# Interface replacements in a minibinder against an ABC transporter domain-containing protein

The target is an ABC transporter domain-containing protein, and the sequence used may represent one domain of it. Its site spans helices, strands and loops, and combines nonpolar patches with charged side chains.

Target sequence: MLKVEHLSVSYGAIKAVRDISFEVGKGEIVSIIGNNGAGKSTTLKALTGIVAPSEGTIRLFDEEITGTKAHKVARMGMSMVPEGRGIYTRMTVMENLEMGAFNRTDKAGVKRDLEKVLDLFPVLGERRKQKGGSLSGGEQQMLAVGRAMMQAPKILLLDEPSLGLAPQVVESIFEVVKEINREDGTPILLVEQNVYLALEVSNRGYVLETGEIILGDHSKNLLNNEMVQKAYLGVED

Starting binder, a helical protein of 69 residues: NLLEKEVEEIEEEDNPSVIDQYILFLIAGISPEEVKKILKKRSKKTKKKFKDAFKKQKDLAEDFEDLDD

Folding the sequences together gives this model.
Amino acid sequence: MLKVEHLSVSYGAIKAVRDISFEVGKGEIVSIIGNNGAGKSTTLKALTGIVAPSEGTIRLFDEEITGTKAHKVARMGMSMVPEGRGIYTRMTVMENLEMGAFNRTDKAGVKRDLEKVLDLFPVLGERRKQKGGSLSGGEQQMLAVGRAMMQAPKILLLDEPSLGLAPQVVESIFEVVKEINREDGTPILLVEQNVYLALEVSNRGYVLETGEIILGDHSKNLLNNEMVQKAYLGVED
Amino acid sequence: NLLEKEVEEIEEEDNPSVIDQYILFLIAGISPEEVKKILKKRSKKTKKKFKDAFKKQKDLAEDFEDLDD
């Protein structure tokens, strides 16, 4: 599980994240929702070790990882699907998936995880020799998720996976996210602007505005929350 | 290997693509040292390209401070 306490992140004079606290338990899908500039991606960058937090603590499976370098955090079982279709565009589909398993020595486990990825995303198998950059945006996002799955994650982080995708593609991706969580109990942290879909798939959510968590609750309660409905779900006055 | 192939192809990338590719290495658990071993076999021009890409990325730039030798 992931536990974050009093996390702050600054870029020079700009406090992008301001004293936020949250957790992702075993078997949970947790959403952080908010508009662009709310601090969602910065939060994930601090969790994964891409940027150093200015304050606070991050614990992963009861170990403090605050300030740990990103490649070490990844080796501890944190896998991330970054914003913007995190794939190697000049590598084939199969090469991208192989890069996800770069540090793995369990050949049988790698083979089993590859079969699972191709079963969940059949188009990747159909286009296994195609360059990642020539795939559609939806297919690239499927590949990014598959690549992260090849790391055998103990926790999976997704940075706006629905961005710029057609609704049917988004549904397909979120069904796979649910299956990853259901099958192995893998904790998932999902940051999204698409509030309805994020809260539909998650158990708990946190609303992030201007670097602060302003509300946290079970996702069902957030879907019915008047402020959330007015600010994020398109409920007219 | 695949890592060597990807590092070689980065020679043709602009600076934002270099940063994104390096972040992908890190989140896959590939260490800065593994990337640097490959870069040390490359031209001075390639090494400079990596260092220049990270001039404004302070946390990441530290990984390459000792690359020129």

All structures and changes in binding described here are computed, and none is measured. Each design makes two replacements in the running best, initially the starting binder, so neither can be assigned the outcome alone. Replacements carry forward only where stated.

## Helix 1 and the central helix 2 contacts

The p.Leu26Ala, p.Glu34Tyr form of the binder is predicted to grip the target less tightly. Binder Leu26 rests against target Ile50 and Ala70, whereas the shorter alanine only grazes the surface. Tyrosine keeps the contact of binder Glu34 with target Phe102 but, being neutral, loses its salt bridge to target Arg75.

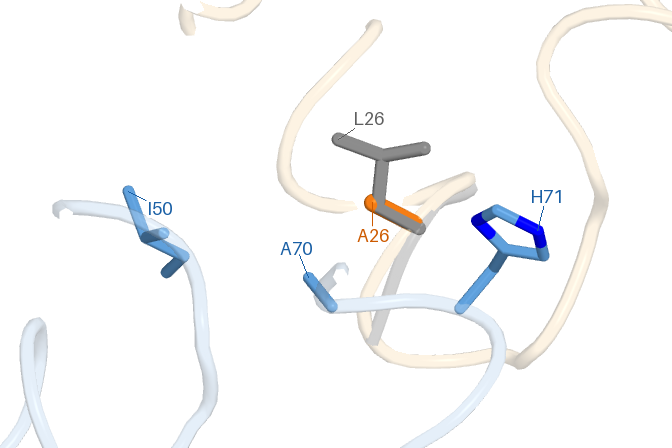
The p.Leu26Ala replacement, with the old side chain gray, the new one orange, and target Ile50, Ala70 and His71 blue. These views use one predicted model apiece and draw its polar contacts as dashes; some don't hold up in repeat predictions, and the text doesn't count them.

Were the binder to take on p.Leu2Glu and p.Pro32Ala, the predicted result would be a loss of binding. Binder Leu2 lies across target Glu95, Glu98 and Met99, and glutamate brings a negative charge close to those acids, which probably repel it. Alanine at binder position 32 also gives up most of proline's contact with target His71.

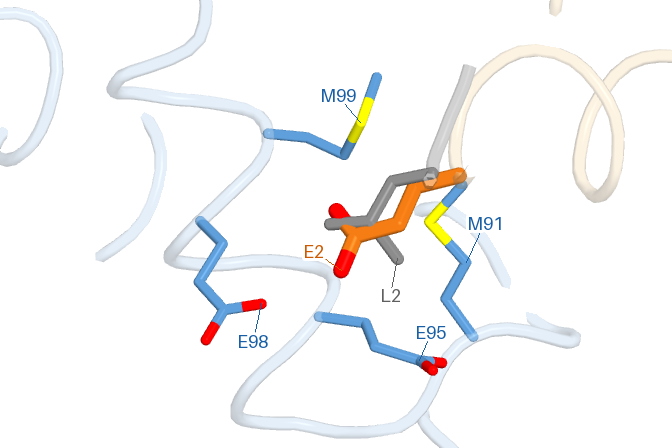
The p.Leu2Glu replacement beside target Met91, Glu95, Glu98 and Met99.

As for p.Lys5Glu with p.Glu9Asp, the binder ends up binding worse in the prediction. Reversing the charge of binder Lys5 removes its salt bridge to target Glu95. The new aspartate pairs with target Arg90, but binder Glu13 stops doing so, which may cancel that gain.

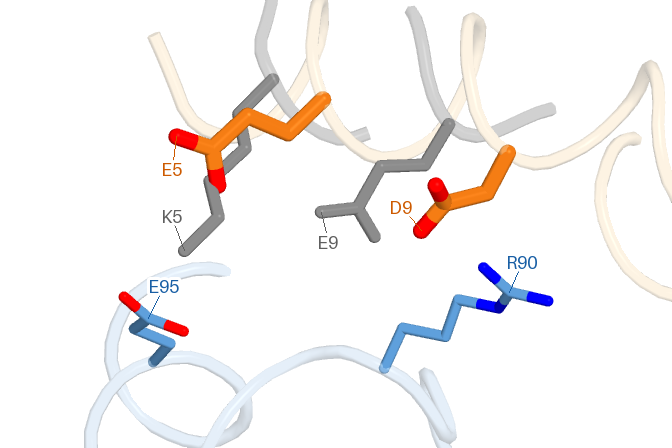
The p.Glu9Asp and p.Lys5Glu replacements with target Arg90 and Glu95.

The p.Leu3Thr, p.Leu24Ile form is predicted to hold the target far less tightly. Isoleucine still meets target Gly86, Ile87 and Tyr88, but the backbone hydrogen bond from binder position 24 to that tyrosine disappears, perhaps because the branching differs. Threonine loses leucine's contact with target Phe102, and neighbouring binder Leu2 also disengages.

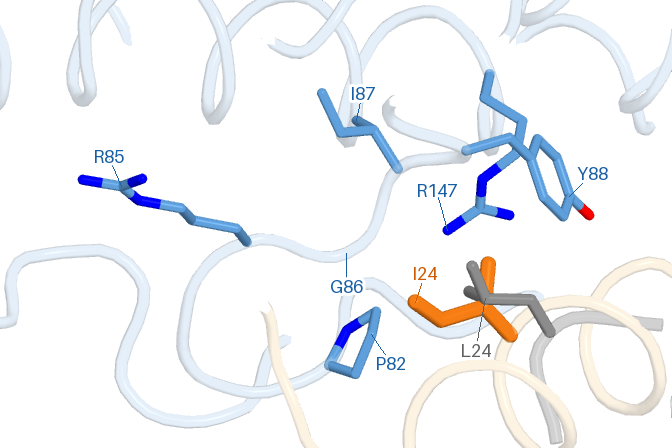
The p.Leu24Ile replacement near target Gly86, Ile87 and Tyr88.

Taking on p.Leu24Asp and p.Asp63Glu would bring a predicted loss of binding. Aspartate likewise forfeits the hydrogen bond to target Tyr88, along with the contact with target Ile87, suggesting that this loop suits leucine's shape. Binder Glu63 reaches target Lys69 for a salt bridge that the shorter aspartate lacks, apparently without compensating.

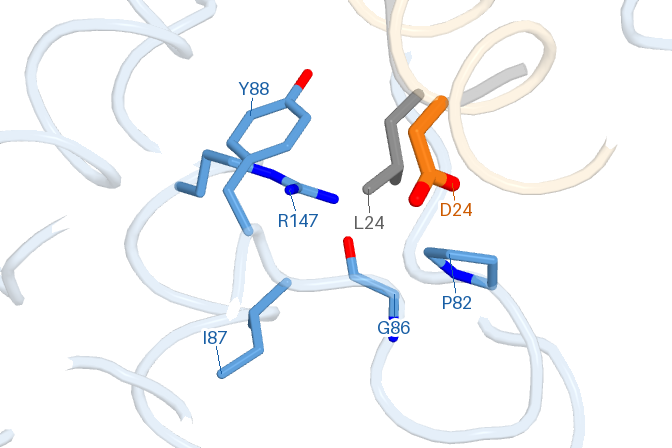
The p.Leu24Asp replacement near target Pro82, Gly86, Ile87 and Tyr88.

With p.Leu2Lys and p.Glu62Tyr, the binder is expected to bind about as well as before, and the running best stands. Lysine trades some of leucine's packing for a salt bridge to target Glu98, a plausible fit for an acidic patch. Tyrosine exchanges a salt bridge to target Lys69 for packing along target Lys69, Ala70 and His71, with hydrogen bonds to the alanine and histidine.

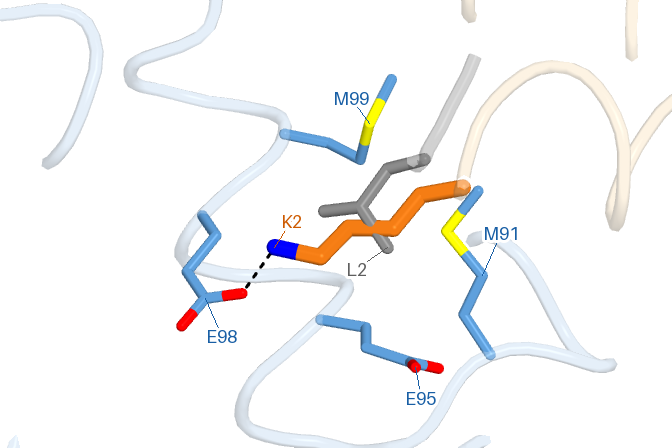
The p.Leu2Lys replacement beside target Met91, Glu95, Glu98 and Met99.

## The loop after helix 2

The p.Lys5Trp, p.Gly29Ser form is predicted to grip far less tightly. In the running best, binder Lys5 pairs with target Glu95, and the backbone of binder Gly29 hydrogen-bonds to target Arg75 and Asn103. The variant cannot be placed reliably on the target, so its contacts are unknown.

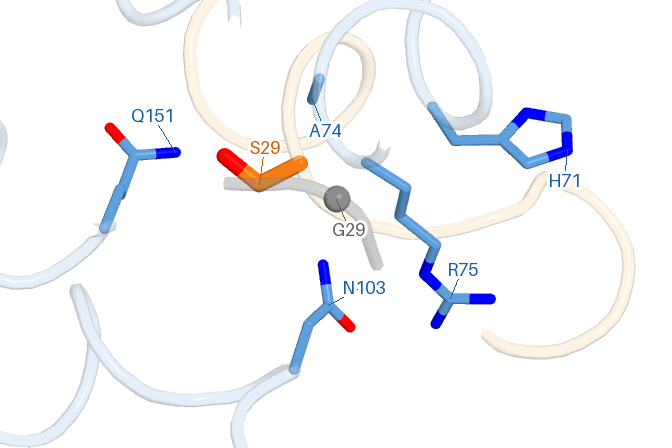
The p.Gly29Ser replacement with target His71, Arg75 and Asn103.

Were the binder to adopt p.Gly29Asp and p.Ser31Gly, the computed result would be a large loss of binding. This design alters the same glycine and removes the serine side chain that touches target His71. Again, no dependable arrangement of the complex emerges.

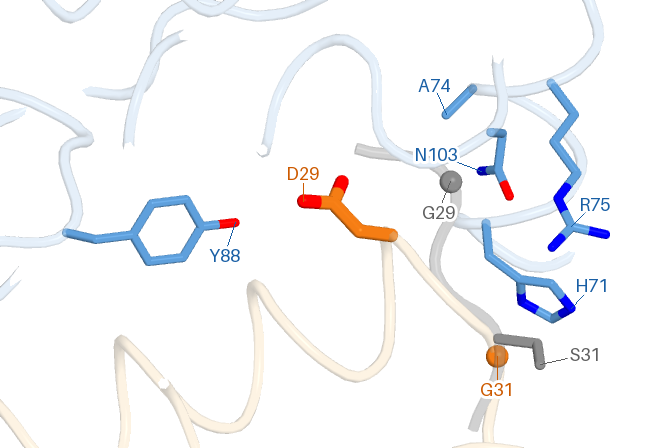
The p.Gly29Asp, p.Ser31Gly variant laid onto the earlier design's pose, with target His71, Arg75 and Asn103.

As for p.Glu13Tyr with p.Gly29Thr, predicted binding ends up far worse. Tyrosine lacks the charge with which binder Glu13 engages target Arg90, and the binder's placement is again uncertain. Serine, aspartate and threonine at position 29 fare alike despite different accompanying replacements, suggesting that the binder loop needs glycine's small size or backbone freedom.

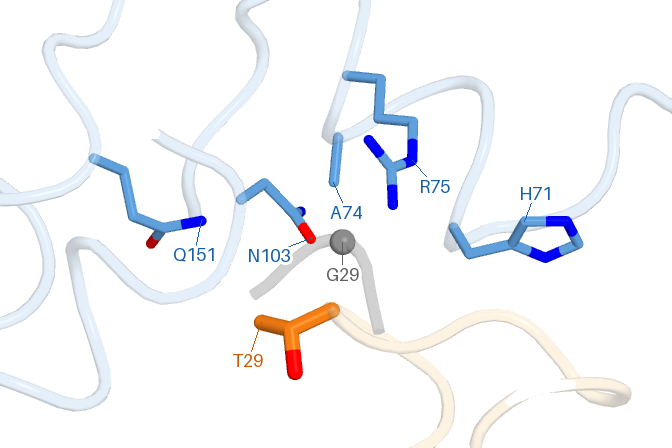
The p.Gly29Thr replacement with target Ala74, Arg75 and Asn103.

## The surfaces around target Tyr88 and Ile50

The p.Glu6Met, p.Glu9Trp form has a far weaker predicted grip. Like the glutamates before them, methionine touches target Tyr88 and Met91, and tryptophan touches target Arg90. However, the binder shifts, possibly to accommodate the added bulk: its Ile23 leaves target Ile50, and its Leu24 leaves target Gly86 and Ile87.

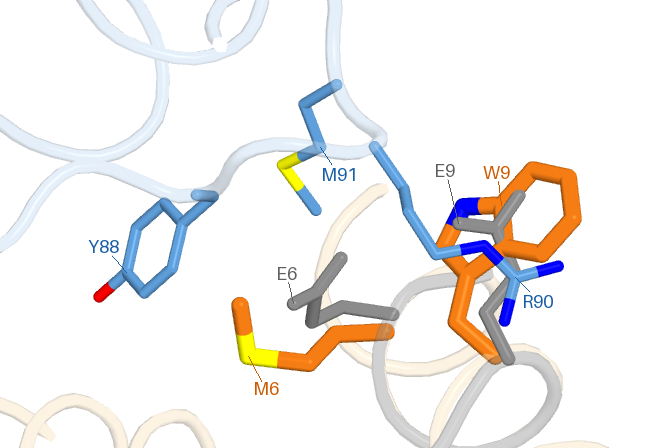
The p.Glu6Met and p.Glu9Trp replacements with target Tyr88, Arg90 and Met91.

Were the binder to take on p.Ile23Met and p.Ile27Phe, essentially no change in binding would be expected, so neither is kept. Methionine preserves the contact with target Ile50, while phenylalanine retains target Met80 and Pro82 and adds target Thr48 and Ile50. Binder Leu26 meanwhile loses target Ile50, so the larger nonpolar side chains may simply redistribute the packing.

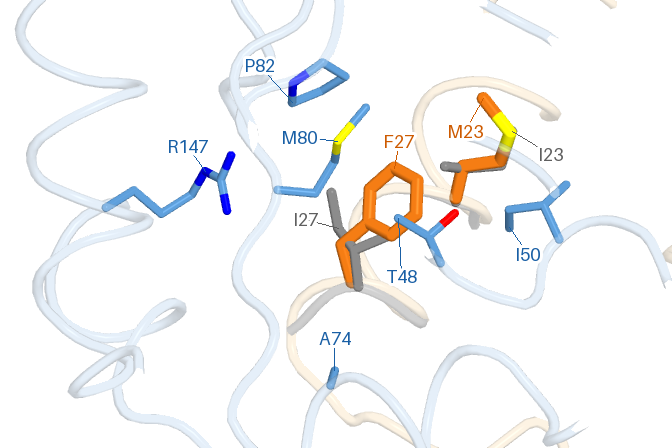
The p.Ile27Phe and p.Ile23Met replacements with target Thr48, Ile50, Met80 and Pro82.

With p.Glu13Gln and p.Asp59Tyr, the binder ends up with better predicted binding, and both replacements enter the running best. Binder Asp59 offers only a hydrogen bond to the backbone of target Ala52. Tyrosine instead spreads over target Ile50, Val51, Ala52 and Lys69, hydrogen-bonds to the backbone of target Gly67, and uses its own backbone to bond to the lysine. An aromatic ring with a polar tip seems well matched to this partly nonpolar loop. Glutamine stays against target Arg90 without the former salt bridge.

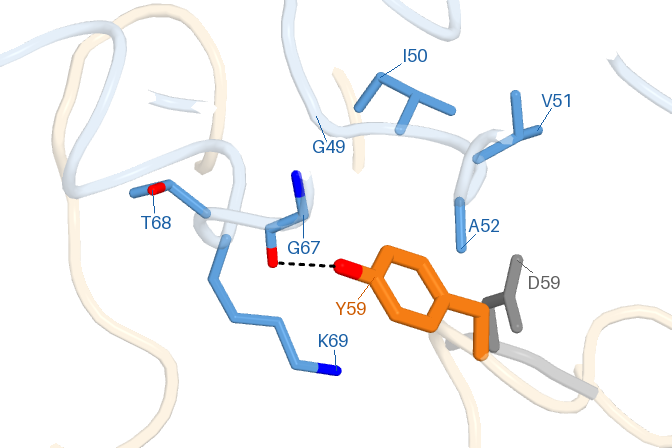
The p.Asp59Tyr replacement with target Ile50, Val51, Ala52, Gly67 and Lys69.

The p.Glu6Asp, p.Ile23Asp form of this new running best is predicted to grip far less tightly. Both positions keep their partners, although binder Leu2, Gln13 and Tyr59 lose some contact elsewhere. One likely cost is that aspartate at position 23 puts a charge against nonpolar target Ile50, where isoleucine and methionine are both accommodated.

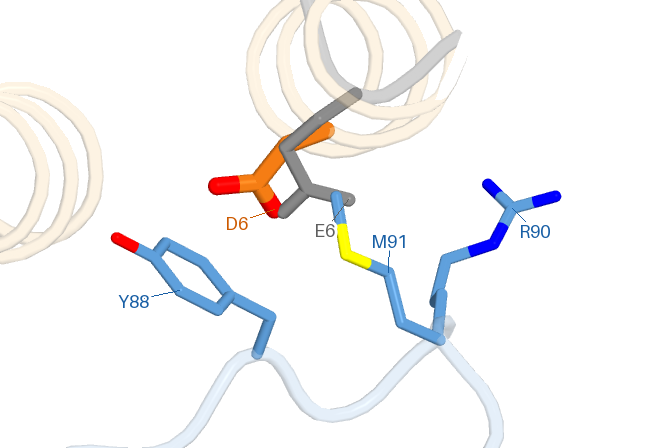
The p.Glu6Asp replacement beside target Tyr88, Arg90 and Met91.

## Contacts with target Phe102, Ile50 and Arg90

Adopting p.Ile30Val and p.Leu60Glu would result in a modelled loss of binding. Valine, though smaller, still touches target Phe102. Glutamate replaces a glancing contact with target Ile50 by a salt bridge to target Lys69, but adjacent binder Tyr59 loses target Val51 and Ala52, which may outweigh the new pairing.

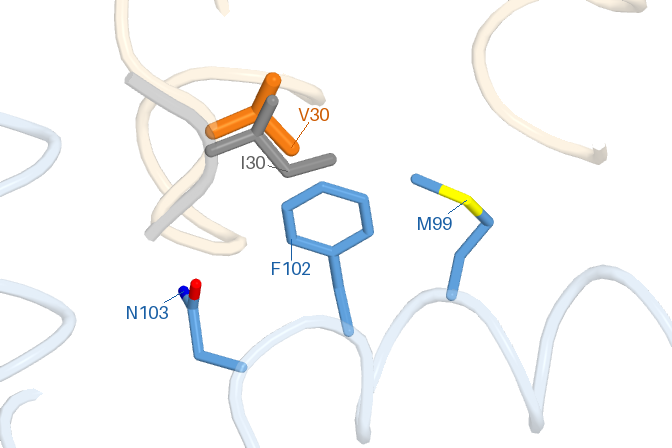
The p.Ile30Val replacement near target Met99, Phe102 and Asn103.

As for p.Leu3Glu with p.Glu34Ile, the binder is computed to bind worse. Glutamate fails to maintain leucine's contact with target Phe102, and binder Leu2 and Glu6 lose some packing. Isoleucine keeps position 34 against target Phe102 but, like the earlier tyrosine, cannot form the salt bridge to target Arg75.

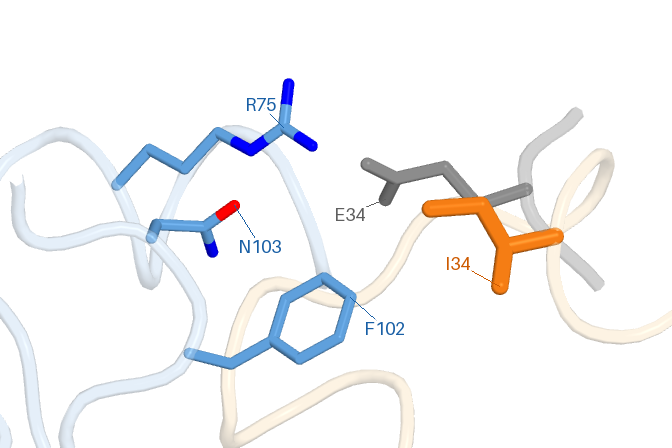
The p.Glu34Ile replacement near target Arg75, Phe102 and Asn103.

The p.Lys5Tyr, p.Tyr59Asn form is expected to hold the target less tightly. Binder position 5 again loses its salt bridge to target Glu95. Asparagine only brushes target Ile50, Val51 and Ala52, consistent with that patch favoring a broad ring.

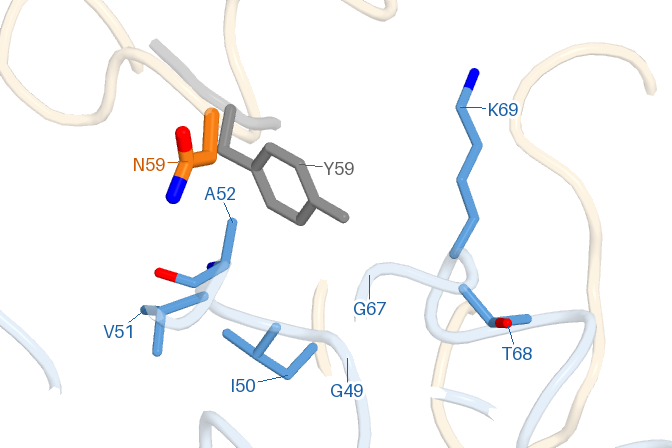
The p.Tyr59Asn replacement with target Ile50, Val51, Ala52, Gly67 and Lys69.

Were the binder to take on p.Leu3Met and p.Leu26Ile, predicted binding would fall. Methionine retains target Phe102, while isoleucine keeps target Ala70 but loses target Ile50. Binder Ile27 picks up that contact and binder Gln13 leaves target Arg90, so the contacts give no clear explanation.

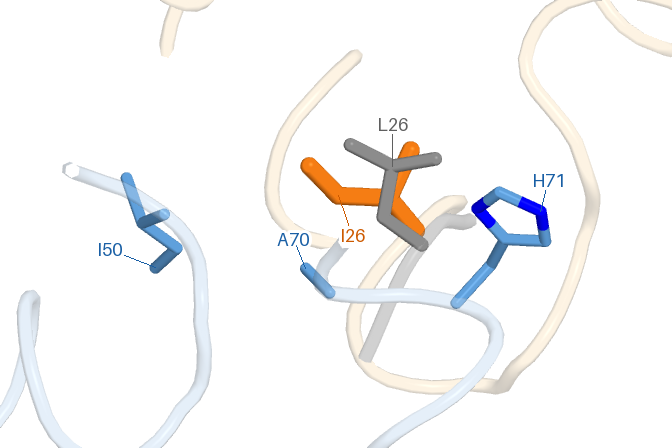
The p.Leu26Ile replacement beside target Ile50, Ala70 and His71.

With p.Glu9Gln and p.Ser17Glu, the binder ends up binding better in the prediction, and both replacements carry forward. In the running best, binder Glu9 forms a salt bridge to target Arg90, while binder Ser17 has no stable partner. Glutamine remains against the arginine, binder Glu17 takes over the salt bridge, and binder Gln13 loses its contact. Helix 2 may offer a better position for the negative charge.

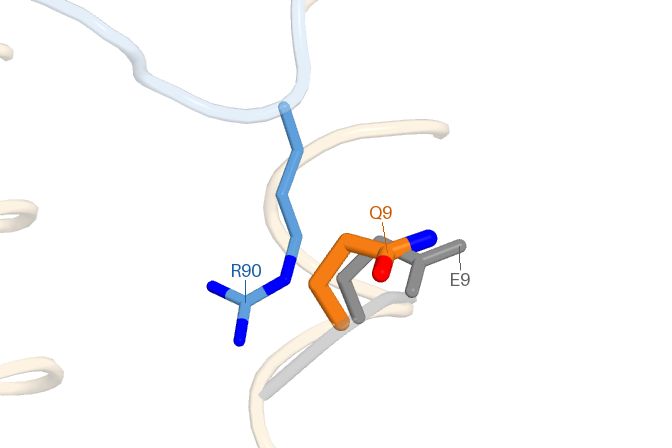
The p.Glu9Gln replacement beside target Arg90.

## The interface as a whole

The best design overall carries p.Glu9Gln, p.Glu13Gln, p.Ser17Glu and p.Asp59Tyr. It is predicted to bind far better than the starting binder, and its interface is modelled with confidence.

Final binder: NLLEKEVEQIEEQDNPEVIDQYILFLIAGISPEEVKKILKKRSKKTKKKFKDAFKKQKYLAEDFEDLDD

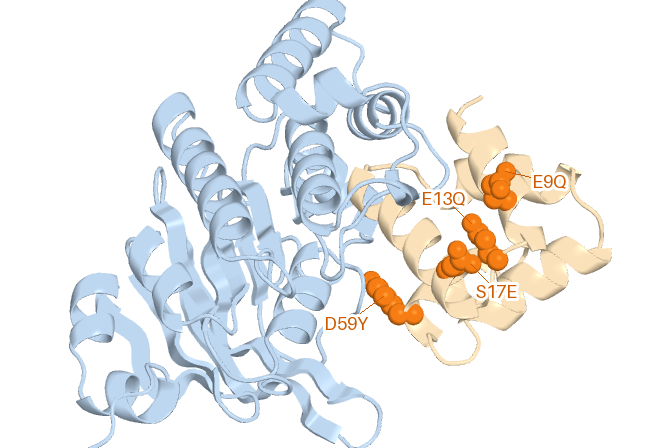
The final complex, with the target pale blue, the binder pale orange, and side chains that differ from the start as orange spheres.

The predictions favor a nonpolar face on binder helix 2, with Leu24 against target Gly86 to Tyr88 and Leu26 against target Ile50 and Ala70. Binder positions 23 and 27 tolerate larger nonpolar residues, whereas position 29 appears to need glycine. Tyrosine is favored at binder position 59 over target Ile50 to Ala52, as are binder Leu3 and Ile30 against target Phe102.

Around these contacts, the predictions favor complementary charges: binder Lys5 for target Glu95, binder Glu34 for target Arg75, and binder Glu17, accompanied by Gln9, for target Arg90. They disfavor acids at binder positions 2, 3, 23 and 24, bulky nonpolar residues at 6 and 9 together, and new salt bridges that come at the expense of packing by binder Leu24 or Tyr59. Each preference is inferred from paired replacements.